Editing a nanobody against a Chloroflexota alkaline shock protein

The target was an alkaline shock protein from Chloroflexota, possibly a single domain of it. The site was a largely hydrophobic helical surface, bordered by glutamates and loops.

Target sequence: MEETTSGKTTIAPSVLNTIVRLTTLETPGVSRMTPVFFPVAKSEHRDDEGVKIVVKDSTIYVDVYVVINGEENVRVVAEAIQKRVTRAISEMVGMDVAYVNVHVTDVDLEA

Starting nanobody sequence: EVQLQASGGGLVQAGGSLRLSCAASGRIGPFRPFAWFRQAPGKEREFVTAIVWALGLTSYTDSVKGRFTISRDNAKNTVYLEMNSLKPEDTAVYYCATGAGRSLLKLGSRGQYDYWGQGTQVTVSS

In silico complex, binder last:
């Protein structure tokens, strides 16, 4: 793992994932992320925390999978996620975001 | 907004170790950068290391790699600098700093940091 700032600037894929995940979770109306599961060994599947990121030509494509609190307006929450994630990536990483797709997989009736 | 209290400096012989602490007051957002800078007599303040709070992303200037470790304790709102294998050229006043900017591309730039703690003197004798 190479250093950053003093010798070179390399943003690990896990950093991008964490930015998106934390930004999504902080958005009002989001209950939790929906893990994406593959039928392979589940150990070390950190990347299935409900965030899929593709990077192409300095452009980022984001899909998030979330559970929303039951009394929230889904459209309003989804739009807030999209705005916050786009801003966070632009400000922190300096990359363009082509889209942020929000997949609401469930609604949390306990909220 | 954020107040910083740096401590842990002192006199140590070459090859020794010190641990600096920077206690922060106020709410710390997950993406907030924290850095240590140092200033030797007659020199400009220079970047030593930084950490981005929740990301755990760290950066080190070349001269301290392998000897210094930055870390944070979320429960205590505190950033630490563990300094090992100290050399006389590490002698300086050490400052902790944080800022409102969140750019991961500018962690080593003094312009990223708006809030600065009081310095703590580190002196490494031969």
């Amino acid at each position: 793992m190479e250093e950053t700032t003093s010798g070179k600037t390399t943003i690990a894929p896990s950093v991008l994932n964490t930015i998106v995940r934390l930004t999504t979770l902080e958005t009002p109306g989001v209950s939790r992320m929906t893990p994406v599961f593959f039928p392979v060994a589940k150990s070390e599947h950190r990347d299935d925390e409900g965030v899929k990121i593709v990077v192409k030509d300095s452009t980022i494509y984001v899909d998030v999978y979330v559970v929303i609190n039951g009394e929230e307006n889904v459209r309003v929450v989804a739009e807030a996620i999209q705005k916050r994630v786009t801003r966070a990536i632009s400000e922190m990483v300096g990359m363009d975001v082509a889209y942020v797709n929000v997949h609401v997989t469930d609604v949390d009736l306990e909220a | 907004e954020v107040q910083l209290q740096a401590s842990g400096g002192g006199l140590v012989q070459a090859g020794g170790s010190l641990r600096l602490s920077c206690a922060a007051s106020g709410r710390i957002g997950p993406f907030r950068p924290f850095a240590w800078f140092r200033q030797a007599p007659g020199k400009e303040r220079e970047f030593v290391t930084a950490i981005v709070w929740a990301l755990g992303l760290t950066s080190y200037t070349d001269s301290v790699k392998g000897r210094f470790t930055i870390s944070r304790d979320n429960a205590k709102n505190t950033v630490y600098l563990e300094m090992n294998s100290l050399k006389p050229e590490d002698t300086a006043v050490y400052y902790c700093a944080t800022g409102a900017g969140r750019s991961l591309l500018k962690l080593g730039s003094r312009g990223q940091y708006d809030y600065w703690g009081q310095g703590t003197q580190v002196t490494v004798s031969s």

All structures and outcomes here came from computation, not experiment. Numbering runs sequentially along each chain, not by an antibody scheme.

In the starting design, the first current lead, CDR1 placed Pro30 against target Glu26 and Phe31 against target Ile19, Leu22 and Met92. Leu55 in CDR2 rested on target Thr18 and Ile19. In CDR3, Arg102 formed a salt bridge with target Glu91 and leaned on Met92, while Leu104 packed against target Ile11 and Met92, sharing a backbone hydrogen bond with the latter. Every edit was to the nanobody.

The first variant combined p.Thr58Ser, p.Ser103Arg and p.Leu104Tyr. Predicted affinity was much lower, and no reliable pose emerged. Thr58 had lacked steady contact and Ser103 had only grazed target Glu91 and Met92. Suspicion therefore fell on position 104, where a bulky, polar-tipped tyrosine might have fitted poorly between target Ile11 and Met92.

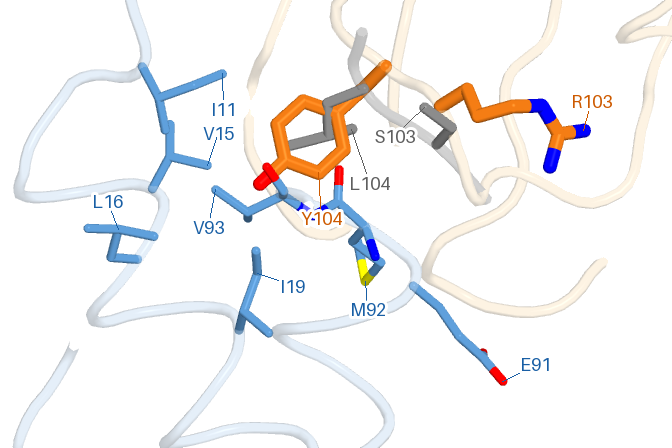
The edits p.Leu104Tyr and p.Ser103Arg overlaid on the earlier pose near target Ile11, Glu91 and Met92, with old side chains gray, new ones orange and target residues blue. The close-ups each come from a single predicted structure, whose polar contacts are dashed; a bond that most other predictions lack is treated as absent in the text.

With p.Phe31Tyr, p.Leu104Ile and p.Gly108Leu, predicted affinity was about unchanged, and the lead stayed. In a shifted pose, Tyr31 traded packing on target Ile19 and Leu22 for packing and a hydrogen bond at Glu26. Ile104 kept only the backbone bond to target Met92, Leu55 lost target Thr18, and Leu108 found no steady partner. The new polar contact may have offset the lost packing.

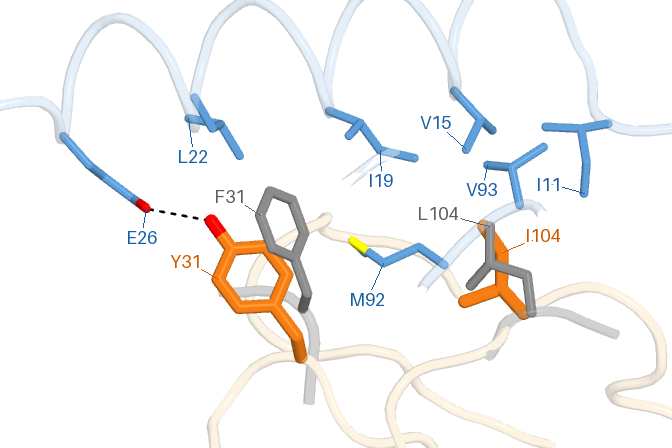
The edits p.Leu104Ile and p.Phe31Tyr with target Ile11, Ile19, Glu26 and Met92.

The pair p.Arg102Pro and p.Leu105Lys gave a poorer predicted binder. The pose moved, and Lys105 hydrogen-bonded to the backbone of target Val93, which leucine had only brushed. Pro102, however, lost the arginine's contacts with target Glu91 and Met92, and its ring may also have constrained CDR3.

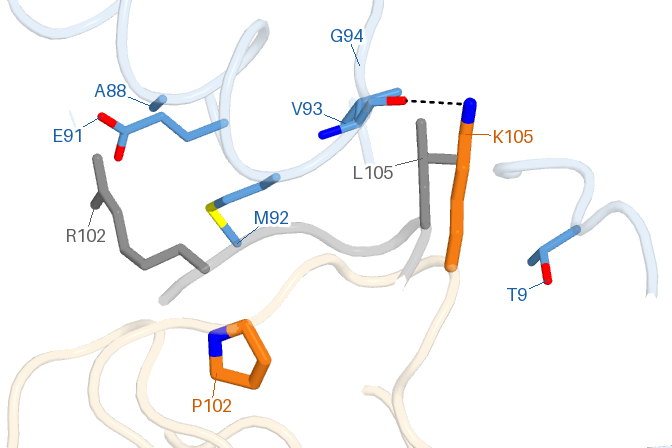
The edits p.Leu105Lys and p.Arg102Pro with target Glu91, Met92 and Val93.

After p.Leu55Thr and p.Leu57Glu, the modelled interface deteriorated sharply, leaving no dependable pose. Leu55 had covered target Thr18 and Ile19, a job for which threonine offers less nonpolar surface. Leu57 had made no steady contact, but a charge so near this hydrophobic patch could have added to the cost.

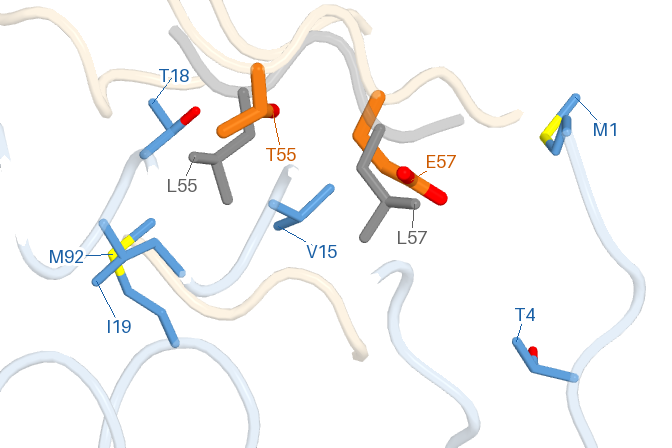
The edits p.Leu55Thr and p.Leu57Glu with target Val15, Thr18 and Ile19.

A variant carrying p.Pro30Ile, p.Ser59Asn and p.Leu104Phe was less likely to bind, by the model. As the pose shifted, Ile30 added target Leu22 to its Glu26 contact, while position 59 stayed out of contact. Phe104 held on to target Met92 but exchanged Ile11 for Ile19, suggesting that the ring could not sit where leucine had.

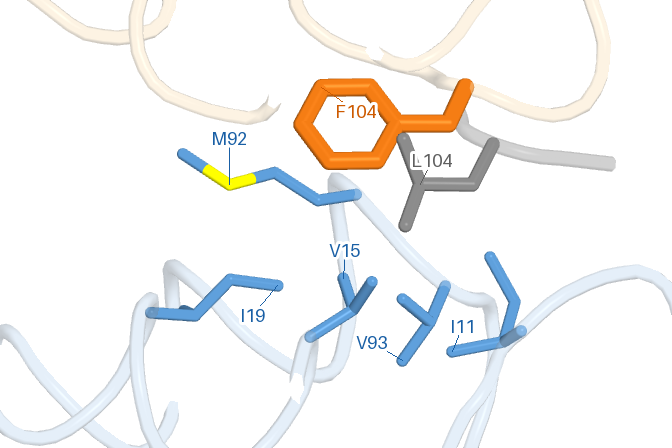
The edit p.Leu104Phe with target Ile11, Ile19 and Met92.

With p.Pro30Leu, p.Ala54Lys and p.Leu57Ile, the modelled interface improved, and all three edits passed into the new current lead. Leu30 reached target Leu22 as well as Glu26, and Ile57 gained packing on target Val15. Lys54, like the alanine, only skimmed target Leu22. The pose adjusted, letting Arg102 pack against target Glu91 and Leu105 against target Thr9. Broader hydrophobic coverage was the likely benefit, though no edit could be credited alone.

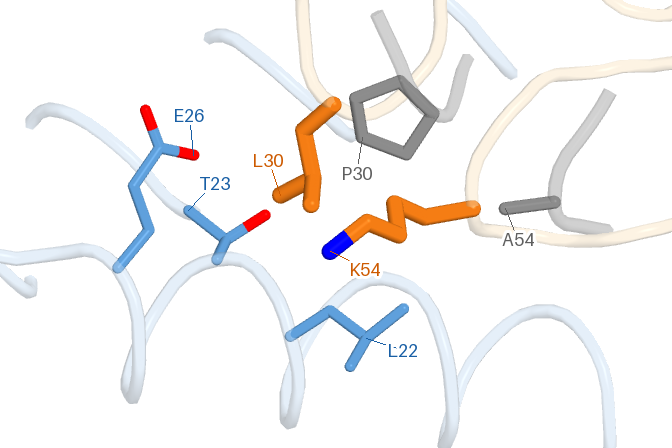
The edits p.Pro30Leu and p.Ala54Lys with target Leu22, Thr23 and Glu26.

Next came p.Arg102Asn and p.Leu105Asp, which left predicted affinity roughly level and were not kept. In an altered pose, Asn102 still touched target Met92 but lacked the Glu91 salt bridge, and Asp105 let go of target Thr9. The contacts did not explain why these losses cost so little.

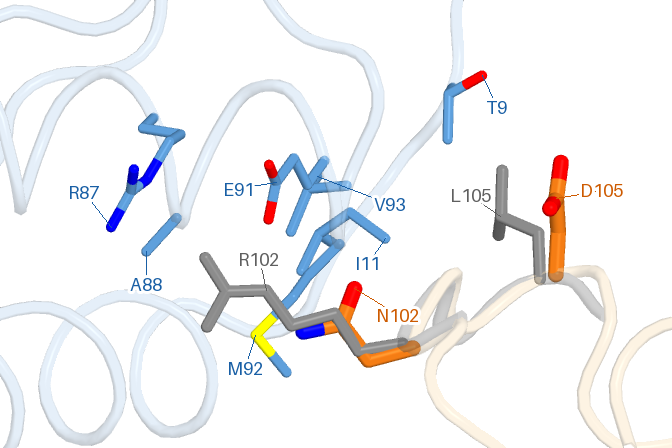
The edits p.Arg102Asn and p.Leu105Asp with target Thr9, Glu91 and Met92.

Predicted affinity was lower with p.Arg102Ala and p.Ser103Asn. Alanine hardly reached target Glu91 and Met92, and Asn103 was as marginal there as serine had been. Target Ile11 passed from binder Leu104 to Leu105. Thinner packing may have mattered, since the previous variant had tolerated losing the salt bridge.

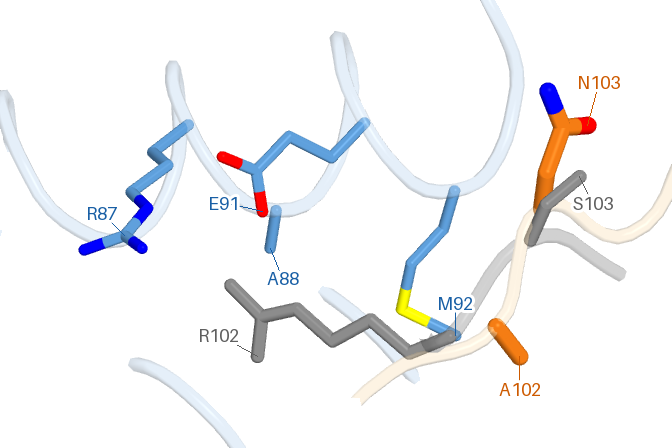
The edits p.Arg102Ala and p.Ser103Asn with target Glu91 and Met92.

Combining p.Phe31Ile and p.Leu104Phe produced a far poorer predicted binder that could not be placed with confidence. Phe31 had spanned target Ile19, Leu22 and Met92, and Leu104 had met Met92 alongside Ile11. Both replacements were hydrophobic, so shape was the more probable problem.

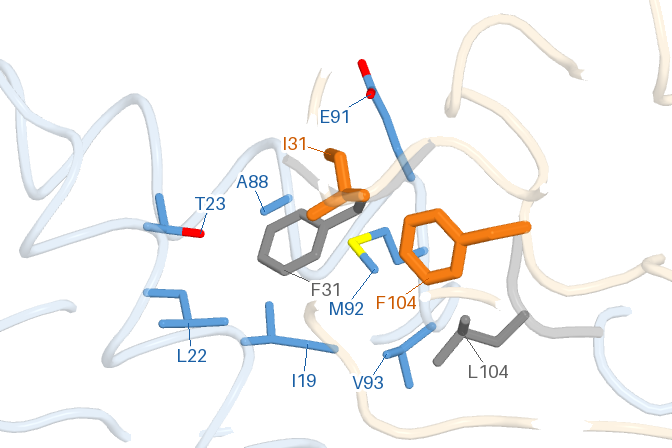
The edits p.Leu104Phe and p.Phe31Ile overlaid on the earlier pose near target Ile19, Leu22 and Met92.

The variant with p.Ile57Gly and p.Leu104Thr was much less likely to bind, by the model, and its pose was uncertain. Glycine removed the side chain that had lain on target Val15, while threonine put a short, polar group where leucine had met target Ile11 and Met92. Both probably uncovered hydrophobic surface.

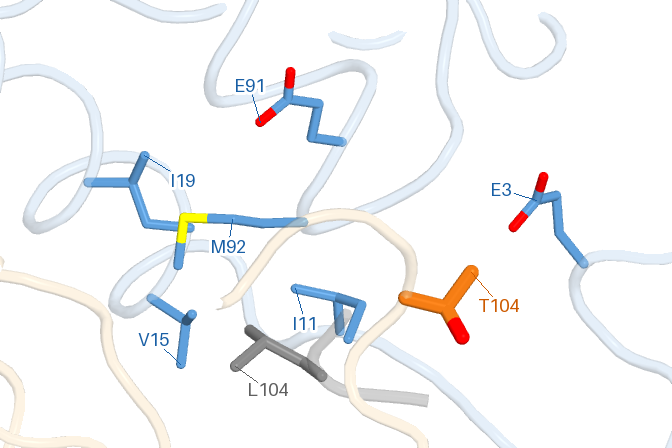
The edit p.Leu104Thr overlaid on the earlier pose near target Ile11 and Met92.

Together, p.Leu30Phe, p.Leu55Gly and p.Leu104Lys lowered predicted affinity steeply, with no credible pose. The replaced leucines had covered target Leu22 and Glu26, Thr18 and Ile19, and Ile11 and Met92, respectively. The added bulk, the missing side chain or a charge among nonpolar residues could each have been responsible.

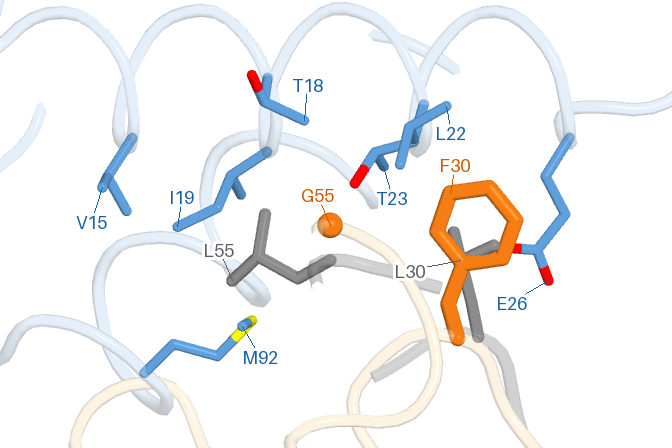
The edits p.Leu30Phe and p.Leu55Gly overlaid on the earlier pose near target Thr18, Ile19, Leu22 and Glu26.

Under p.Leu30Phe, p.Leu55Ile and p.Arg102Asn, the modelled interface deteriorated badly and no trustworthy pose remained. Asn102 had been tolerated in another combination, which pointed toward the leucines that had packed along the target helix from Thr18 to Glu26. Isoleucine branches closer to the backbone than leucine and may have fitted less well at 55.

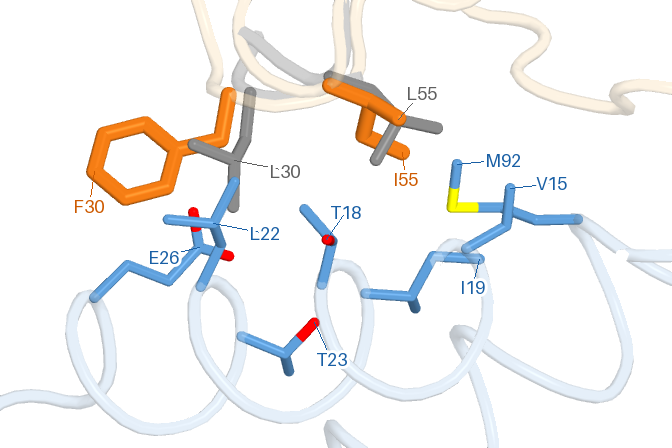
The edits p.Leu55Ile and p.Leu30Phe with target Thr18, Ile19, Leu22 and Glu26.

The set p.Ile57Val, p.Arg102Ser and p.Leu105Phe made a comparable predicted binder, so the lead stood. Val57 retained target Val15, and Phe105 extended from target Thr9 to Ile11 and Val93. That wider coverage may have balanced Ser102's faint contact with target Glu91 and Met92, and Leu104's loss of target Ile11.

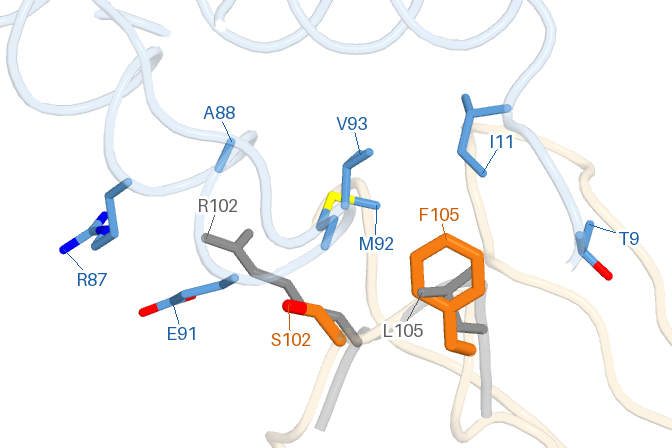
The edits p.Leu105Phe and p.Arg102Ser with target Thr9, Ile11, Glu91 and Val93.

With p.Phe31Tyr, p.Leu55Pro and p.Ser103Thr, predicted affinity was far lower and the pose unresolved. Tyr31 had appeared before without an overall penalty, and Ser103 had been peripheral. Proline was thus the likeliest cause, removing the leucine from target Thr18 and Ile19 and possibly bending CDR2.

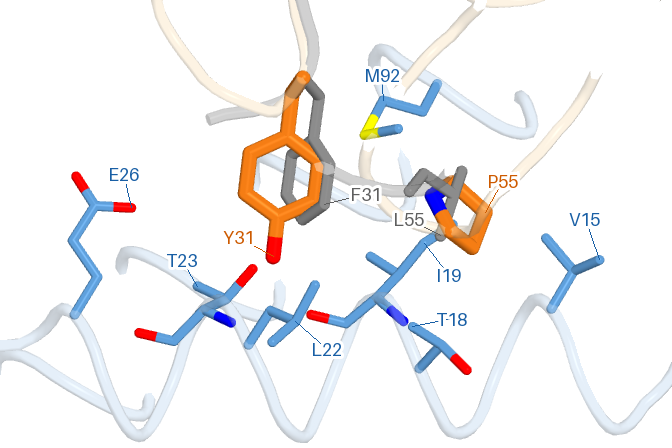
The edits p.Phe31Tyr and p.Leu55Pro overlaid on the earlier pose near target Thr18, Ile19 and Leu22.

The pair p.Ile57Tyr and p.Leu105Trp gave a better predicted binder, and both were carried forward in the new current lead. Tyr57 stayed on target Val15. Where leucine had packed only on target Thr9, Trp105 also covered Thr10, Ile11 and Val93 and hydrogen-bonded to the Val93 backbone. Arg102 kept its salt bridge but lost its packing on target Glu91 and Met92. Tryptophan's broad ring and NH donor plausibly suited this loop edge, although its effect was not separated from the tyrosine's.

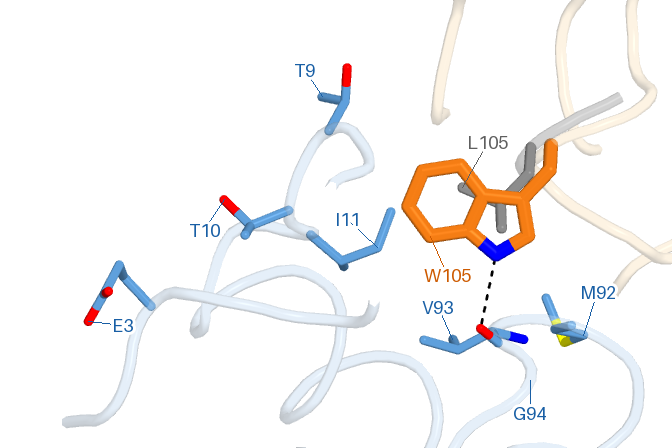
The edit p.Leu105Trp with target Thr9, Thr10, Ile11 and Val93.

A variant with p.Leu55Ile, p.Arg102Tyr and p.Leu104Ile was far less likely to bind, by the model, and had no convincing pose. Leu55 had by now been packing on target Val15 as well as Thr18 and Ile19, and Leu104 still lay on target Ile11 and Met92. Reshaping both, while giving up the charge that paired with target Glu91, may have disturbed too much at once.

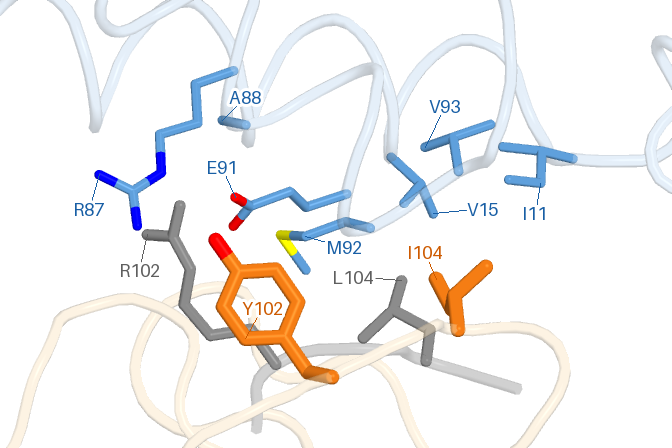
The edits p.Leu104Ile and p.Arg102Tyr with target Ile11, Glu91 and Met92.

The edits p.Leu30Asp and p.Tyr57Trp made the modelled interface deteriorate severely, and the nanobody had no clear placement. Aspartate replaced a residue that had packed on target Leu22 and Glu26, and the glutamate would be expected to repel it. Tryptophan might also have been too large beside target Val15.

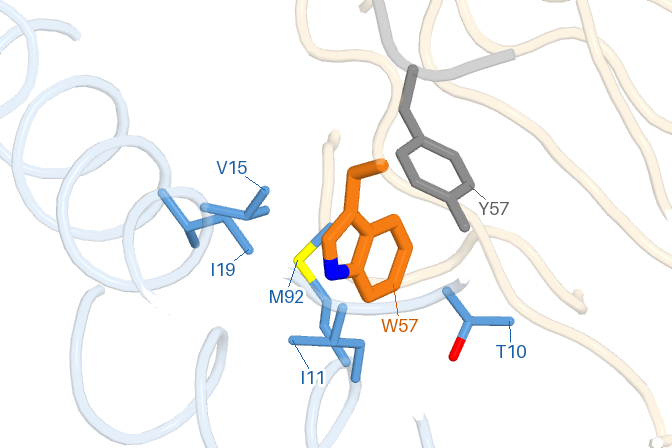
The edit p.Tyr57Trp with target Ile11, Val15 and Ile19.

With p.Leu30Phe and p.Leu55Ile, predicted affinity was lower. Phe30 kept target Leu22 but lost Glu26, and Ile55 kept target Thr18 and Ile19 but lost Val15. Each covered less of the helix than leucine had, suggesting that hydrophobicity alone was not enough.

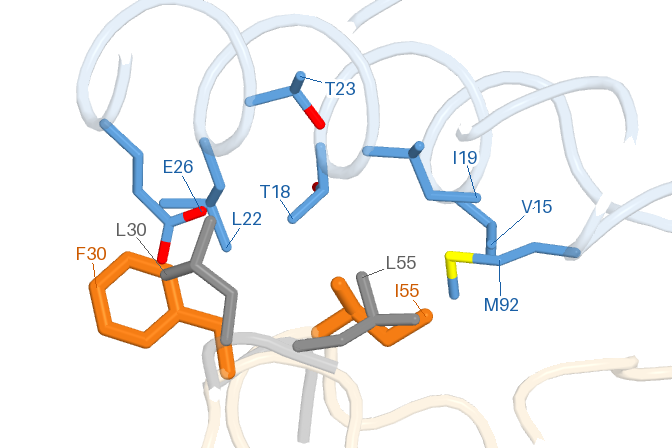
The edits p.Leu55Ile and p.Leu30Phe with target Val15, Thr18, Leu22 and Glu26.

The best design overall carried p.Pro30Leu, p.Ala54Lys, p.Leu57Tyr (by way of isoleucine) and p.Leu105Trp. It was a far better predicted binder than the start, with a confidently modelled interface.

Final nanobody sequence: EVQLQASGGGLVQAGGSLRLSCAASGRIGLFRPFAWFRQAPGKEREFVTAIVWKLGYTSYTDSVKGRFTISRDNAKNTVYLEMNSLKPEDTAVYYCATGAGRSLWKLGSRGQYDYWGQGTQVTVSS

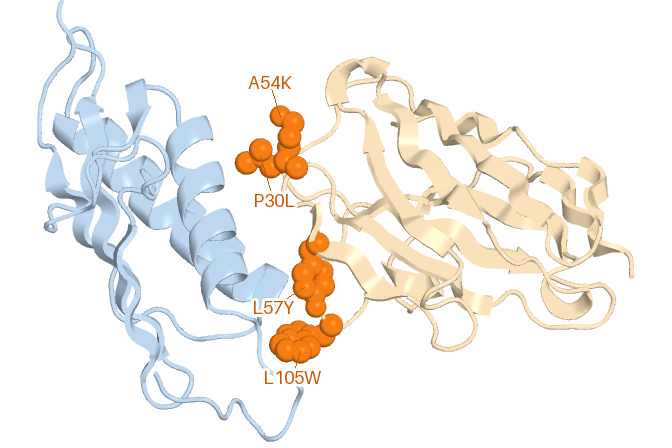
The whole final complex, with the target pale blue, the binder pale orange and side chains differing from the start as orange spheres.

For this target, the predictions favored close-fitting hydrophobic side chains from all three CDRs. The core was binder Phe31 on target Ile19, Leu22 and Met92, Leu55 on target Val15, Thr18 and Ile19, and Leu104 on target Ile11 and Met92, with its backbone hydrogen bond. Around it they favored leucine at 30 against target Leu22 and Glu26, tyrosine or a branched aliphatic residue at 57 over target Val15, and tryptophan at 105 to cover target Thr9 to Ile11 and bond to the Val93 backbone. Arg102 complemented target Glu91, but some variants held level without it.

The predictions argued against any tested replacement of Leu55, against aromatic, polar or charged residues at 104, and against aspartate or phenylalanine at 30. Glycine, glutamate and tryptophan at 57, isoleucine at 31 and proline at 102 also appeared only in poorer predicted binders. Because edits always came in groups, these preferences remained inferences about combinations.